# Editing a minibinder against a fungal cytochrome b5 heme-binding domain-containing protein

Target, a fungal cytochrome b5 heme-binding domain-containing protein: MVPPTTTKPPPKPSAKRGKVMLAPGHGPLDWANLKKSGQDLRGVDTLLRVTPSMLKEHRTRDDAWSAFNGKVYNVTSYLPYHPGGEKELMRVAGRDGSKLFALTHAWVNLDYMLDACLIGFLVPEP

Starting minibinder: DVLFTMIQQTLEMAMSDKYTEDKIVDVLEKMLNPEQLAELFKGVIEYMEKQDVRKFTRKQRRKFRRTKRMFKRELRKALRALQ

All structures and outcomes here came from computational prediction rather than measurement, and real binding may differ.

## Trial 1: Q9A + E12K

Checked in silico, Q9A + E12K looked like a wash. Gln9, in the binder's first helix, had rested on target Gly27 and hydrogen-bonded to its backbone; alanine only grazed target Leu22 and Pro28. Position 12 stayed marginal, near target Pro24. The binder shifted and brought its Met6 onto target Pro28, perhaps offsetting the lost bond. The starting design remained the running best.

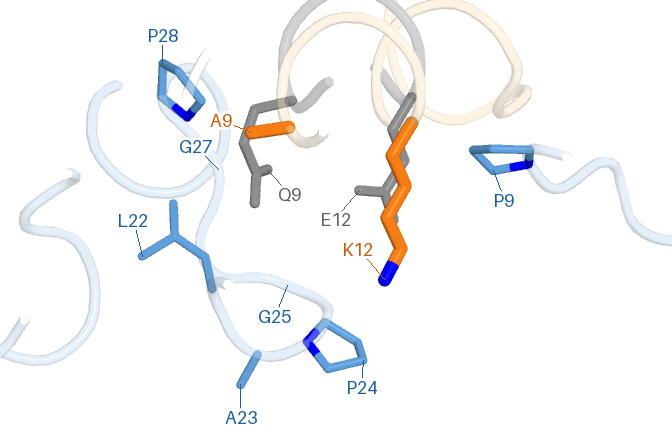
Q9A + E12K near target Leu22, Pro24, Gly27 and Pro28, with old side chains gray, new ones orange and target residues blue. Each close-up shows one of several predicted models, with close polar atoms joined by dashes; only those that persist from model to model count as bonds in the text.

## Trial 2: F4Q + T5F

The F4Q + T5F variant was predicted to bind worse and was dropped. It could not be docked with confidence. Binder Phe4 had made no lasting contact, whereas Thr5 had lain against target Leu22 and Pro83, hydrogen-bonding to the proline's backbone. A bulky ring without a hydroxyl may fit poorly there, although neither edit was tested alone.

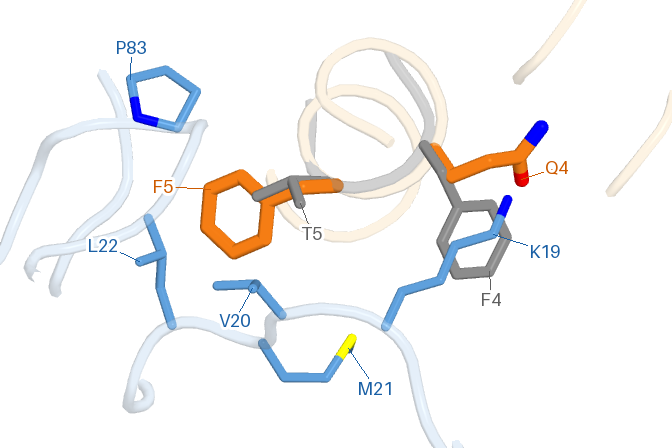
F4Q + T5F laid onto the earlier pose, near target Met21, Leu22 and Pro83.

## Trial 3: E12T + Q60M

Think of E12T + Q60M as neutral for predicted binding. Binder Glu12 had skimmed target Pro24 and Gly25, and threonine settled against target Leu22. However, binder Gln9 stopped packing against target Gly27, so one contact may simply have replaced another. Position 60, in the fourth helix, stayed off the interface. Neither edit was kept.

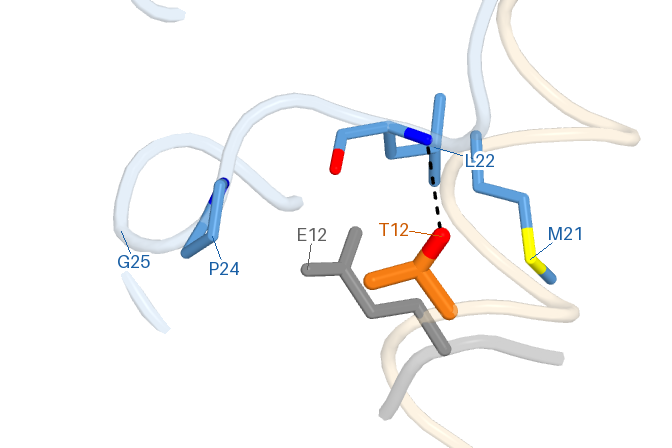
E12T near target Leu22, Pro24 and Gly25.

## Trial 4: S16L + Y19N

Grafting S16L + Y19N onto the running best left its modelled grip about the same. Tyr19, in a binder loop, had packed against target Leu29, Asp30 and Asn33, with hydrogen bonds to Asp30 and Asn33. Asparagine held none of these, while the previously idle position 16 reached target Pro83 as leucine. The binder had adopted another pose, so the tie did not show that tyrosine was dispensable in the original one. The pair was set aside.

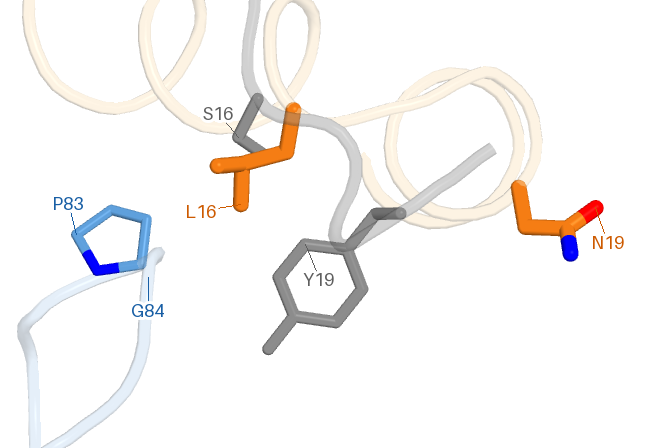
S16L + Y19N near target Pro83 and Gly84, with the old binder laid onto the new pose.

## Trial 5: K50E + K59R

Checked computationally, K50E + K59R looked like an upgrade and became the running best. Neither position, in the binder's third and fourth helices, had a steady target contact before or after. The pose shifted, placing binder Lys23 near the similarly charged target Lys36, which would not ordinarily help. The contacts did not explain this gain.

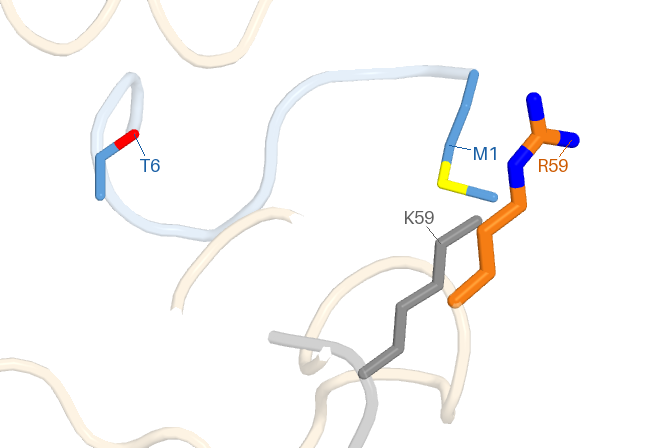
K59R with target Met1 and Thr6.

## Trial 6: D1E + Y19N

The D1E + Y19N variant was expected to bind far worse and was discarded. No reliable pose emerged. Binder Asp1 had been off the interface, but Tyr19 had supplied a ring against target Leu29 and Asp30 and hydrogen bonds to Asp30 and Asn33. Asparagine is probably too short to do both jobs. It had coincided with a tie earlier, but alongside S16L and in another pose.

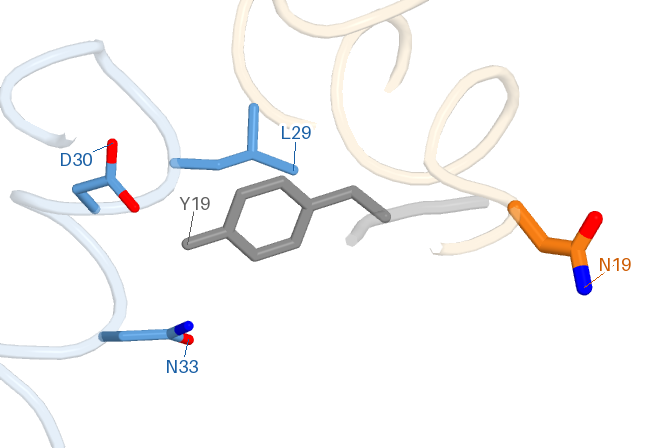
Y19N laid onto the earlier pose, near target Leu29, Asp30 and Asn33.

## Trial 7: D1G + M31L

Think of D1G + M31L as a large downgrade to predicted binding. Met31, in the binder's second helix, had nestled against target Pro28 and Met113, and the variant had no dependable pose. Leucine is also hydrophobic, but shorter and branched, so it may not fit where flexible methionine did. An effect of replacing the non-contacting Asp1 could not be excluded. The pair was rejected.

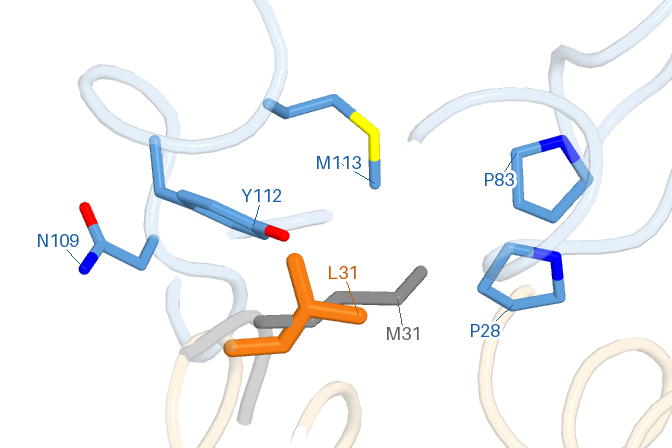
M31L near target Pro28, Tyr112 and Met113.

## Trial 8: D1N + V27I

Grafting D1N + V27I onto the running best loosened its predicted grip, so it was not kept. Binder Val27 had sat on target Pro28 and Leu29, and isoleucine's extra carbon may have crowded that spot, though the variant's placement was too uncertain to tell. This variant, like the previous two, also replaced Asp1, which might matter despite its lack of steady contacts.

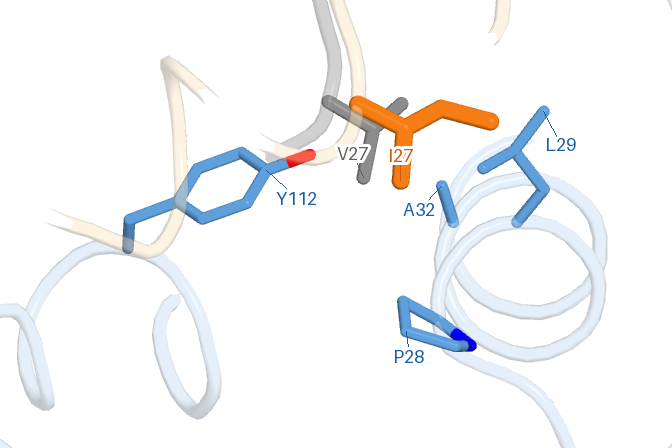
V27I laid onto the earlier pose, near target Pro28, Leu29 and Ala32.

## Trial 9: K23D + N33I

Checked in silico, K23D + N33I made no clear difference and was left behind. Aspartate removed the like-charge pairing of binder Lys23 with target Lys36, but only brushed target Leu29, where lysine had packed. The binder's new Ile33 just reached target Trp107, and a shift brought binder Val27 onto target Ala32. Relief of repulsion may have been balanced by lost packing.

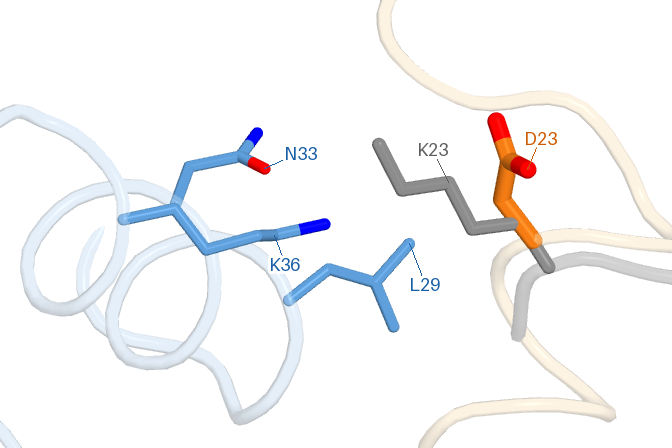
K23D near target Leu29, Asn33 and Lys36.

## Trial 10: K23D + V27E

The K23D + V27E variant brought no predicted gain or loss and was not adopted. The binder docked differently: Asp23 lay against target Met21, far from lysine's former partner Leu29, and Glu27 made no steady contact. A charged group plausibly suits the nonpolar target Pro28 and Leu29 less than valine did, but the tie concerned a different interface.

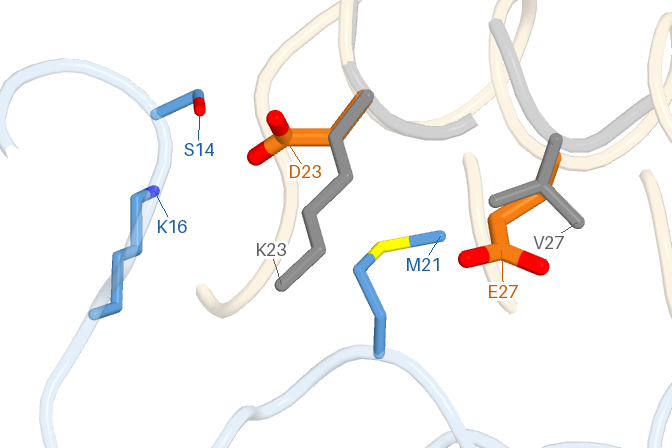
K23D + V27E near target Ser14, Lys16 and Met21, with the old binder laid onto the new pose.

## Trial 11: K30E + D52E

Think of K30E + D52E as a major setback for predicted binding. Binder Lys30 had packed against target Tyr112, while its backbone hydrogen-bonded to target Asn109; Asp52 had no lasting contact. The variant lacked a trustworthy pose and was dropped. Glutamate retains the backbone groups, so losing lysine's long hydrocarbon stem or reversing its charge seemed the likelier cause, though D52E was not separated out.

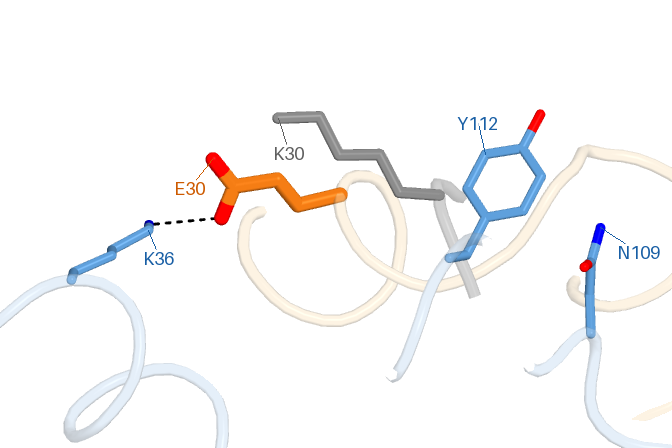
K30E near target Lys36, Asn109 and Tyr112.

## Trial 12: Q36V + E50F

Grafting Q36V + E50F onto the running best weakened its modelled hold, and the edits were discarded. Binder Gln36 had only grazed target Ala106, and Glu50 had been off the interface. With no convincing pose afterward, the contacts offered little explanation. Valine is less favorable in helices and an exposed phenylalanine can be costly, so the third helix itself may have suffered.

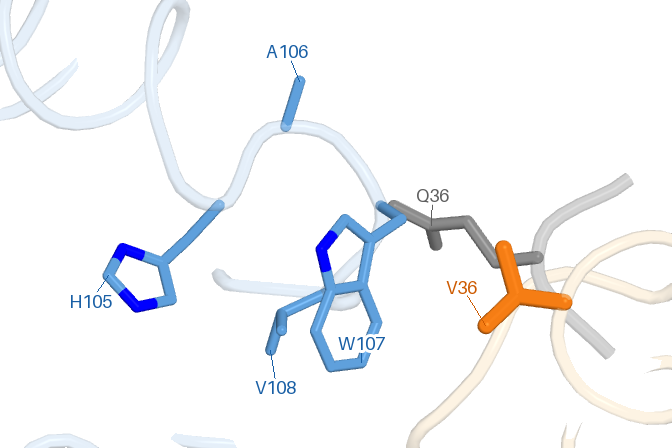
Q36V near target His105, Ala106 and Trp107.

## Trial 13: F4E

Checked computationally, F4E looked like an even trade and was not kept. Glutamate lay against target Lys19, whereas binder Phe4 had no steady partner, and a shift brought binder Val27 onto target Ala32. The ring at position 4 therefore seemed unnecessary, which pointed further toward T5F as the problem in Trial 2.

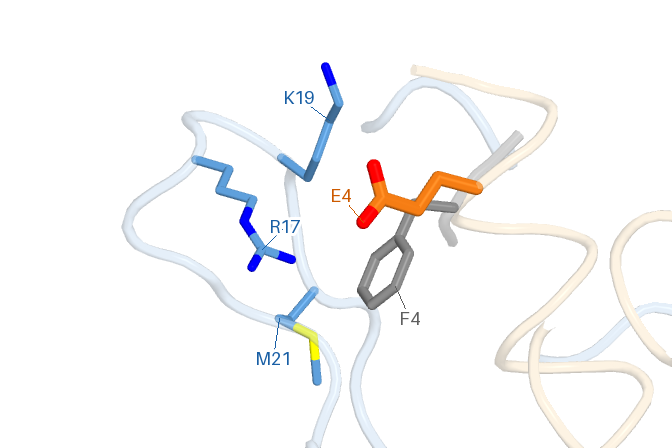
F4E near target Arg17, Lys19 and Met21.

## Trial 14: M13E

The M13E variant was predicted to bind better and became the running best. Met13, in the binder's first helix, had packed against target Gly27, Pro28 and Leu29. Glutamate preserved that packing and added hydrogen bonds to the backbone of target Leu29 and Asp30. These residues begin a helix, where exposed backbone NH groups and a partial positive charge welcome a carboxylate.

That capping interaction probably outweighed the nearby negative charge of target Asp30. As the pose shifted, binder Val27 also reached target Ala32, while binder Tyr19 lost its bond to the Asp30 backbone.

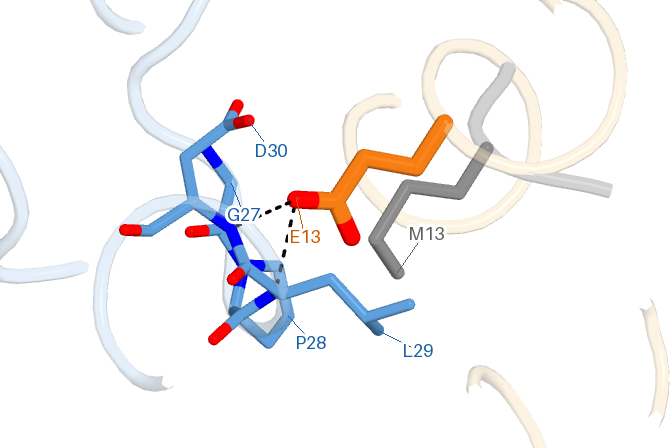
M13E against target Gly27, Pro28, Leu29 and Asp30.

## Trial 15: T10V + D26E

Think of T10V + D26E as an upgrade to predicted binding; both edits were carried forward. Neither binder position had made steady contact before. Val10 now rested on target Pro28, a sensible match of nonpolar surfaces, while Glu26 just reached target Lys36. Binder Glu13 gained a hydrogen bond to the target's Gly27 backbone, although binder Lys23 and Val27 lost packing on target Leu29 and Pro28, respectively. Credit could not be divided between the edits.

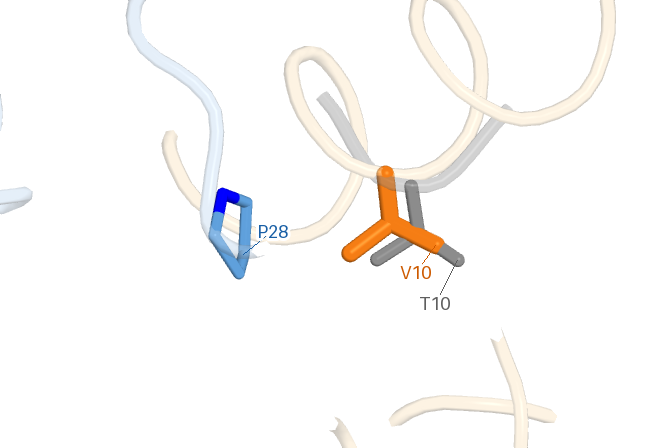
T10V beside target Pro28.

## Trial 16: F4E + Q9M

Grafting F4E + Q9M onto the running best left its predicted grip essentially unchanged, so neither was retained. Binder Gln9 had packed against target Gly27 and hydrogen-bonded to the His26 backbone. Methionine traded that bond for broader packing across target Leu22, His26 and Gly27, while Glu4 found no steady partner. Binder Val2 and Met6 lost contact with target Pro83 and Trp107, respectively, and binder Glu12 was no longer close to the like-charged target Asp30. These changes may have cancelled out.

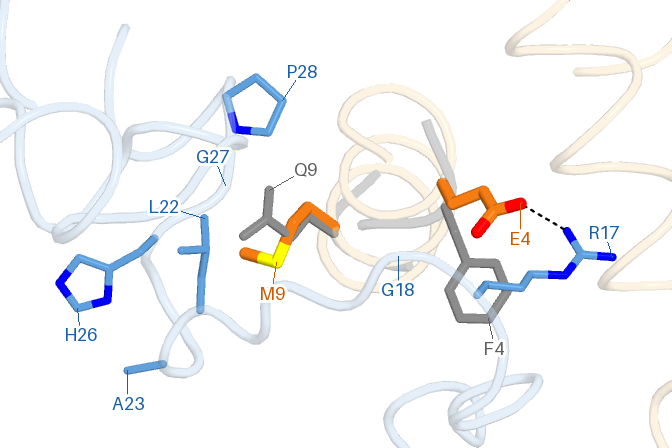
F4E + Q9M near target Leu22, His26 and Gly27, with the old binder laid onto the new pose.

## Trial 17: E35Q + V44L

Checked in silico, E35Q + V44L looked like an improvement and became the running best. Both positions lay in the binder's third helix, without steady target contact before or after, so contacts did not account for the gain. Leucine favors helices more than valine and might have steadied the fold, but that remained conjecture.

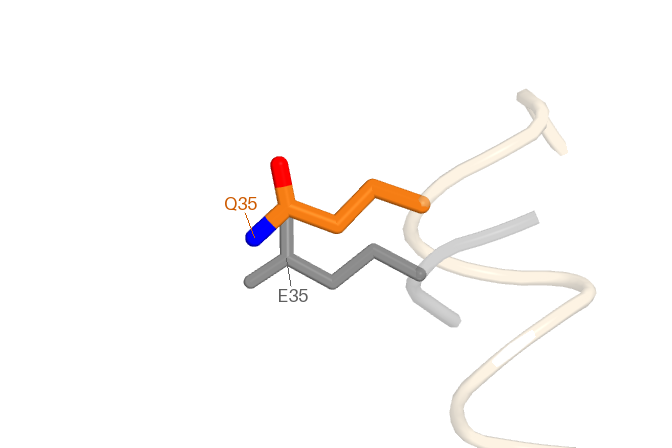
E35Q, with no target residue close enough to be drawn.

## Trial 18: L3I + E13R

The L3I + E13R variant was expected to bind worse and was dropped. Binder position 3 stayed against target Trp107. Arg13 formed a salt bridge with target Asp30, and a shift brought binder Met6 onto target Pro28. However, Glu13's hydrogen bonds to the backbone of target Gly27, Leu29 and Asp30 disappeared, along with its packing on Gly27 and Pro28. Arginine cannot accept bonds from backbone NH groups, so capping the helix seemed more valuable than pairing charges, although L3I may have contributed.

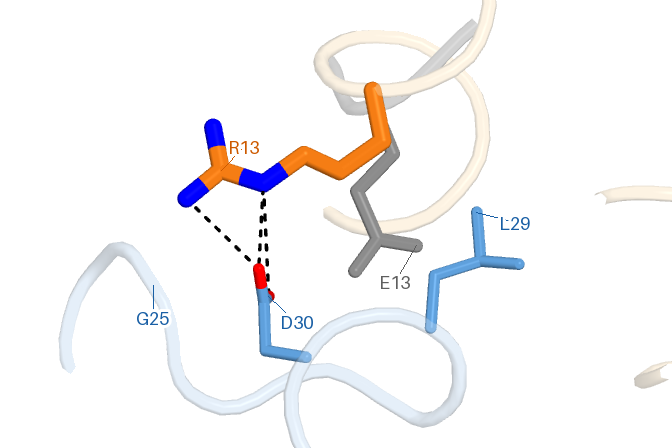
E13R near target Gly25, Leu29 and Asp30, with the old binder laid onto the new pose.

## The final design

The overall best came from Trial 17 and carried T10V + M13E + D26E + E35Q + V44L + K50E + K59R. It was predicted to bind far better than the start, with a confidently modelled interface.

Final sequence: DVLFTMIQQVLEEAMSDKYTEDKIVEVLEKMLNPQQLAELFKGLIEYMEEQDVRKFTRRQRRKFRRTKRMFKRELRKALRALQ

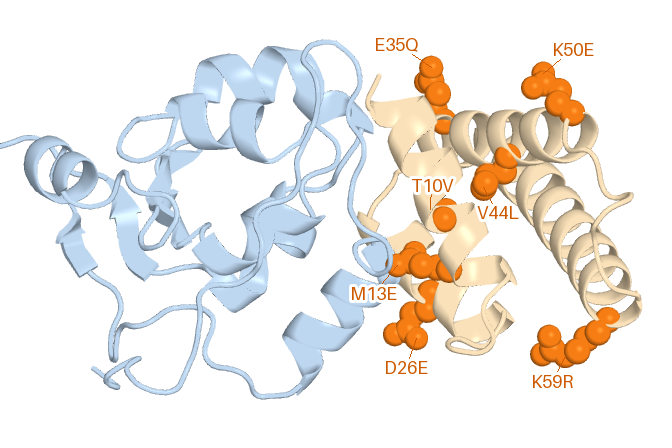
The final complex, with the target pale blue, the binder pale orange and side chains that differ from the start as orange spheres.

## What this target wants from a binder

The predictions favored a binder built around target Gly27 through Asp30. The clearest preference was for glutamate at binder position 13, accepting hydrogen bonds from that backbone. Around it, binder Val10, Ile24 and Val27 covered target Pro28 and Leu29 with compact nonpolar side chains. Binder Tyr19 offered a ring and hydrogen bonding, while binder Lys18 paired with target Asp30.

Beside this, long, flexible side chains appeared favored: binder Met31 on target Pro28, Tyr112 and Met113, and binder Lys30 on Tyr112. Binder Val2, Leu3, Leu32 and Gln36 gathered around target Trp107, and binder Thr5 and Met6 met target Pro83. Binder positions 4, 9, 12 and 23 seemed more tolerant.

The predictions disfavored variants with a bulky ring at binder position 5, arginine at 13, isoleucine at 27, glutamate at 30 or leucine at 31, and shortening Tyr19 looked risky. All came from paired edits, so these cautions remain provisional. Positions with little or no contact also deserved care: replacing Asp1 always accompanied a predicted loss, as did Q36V + E50F, while other edits away from the interface brought predicted gains that contacts could not explain.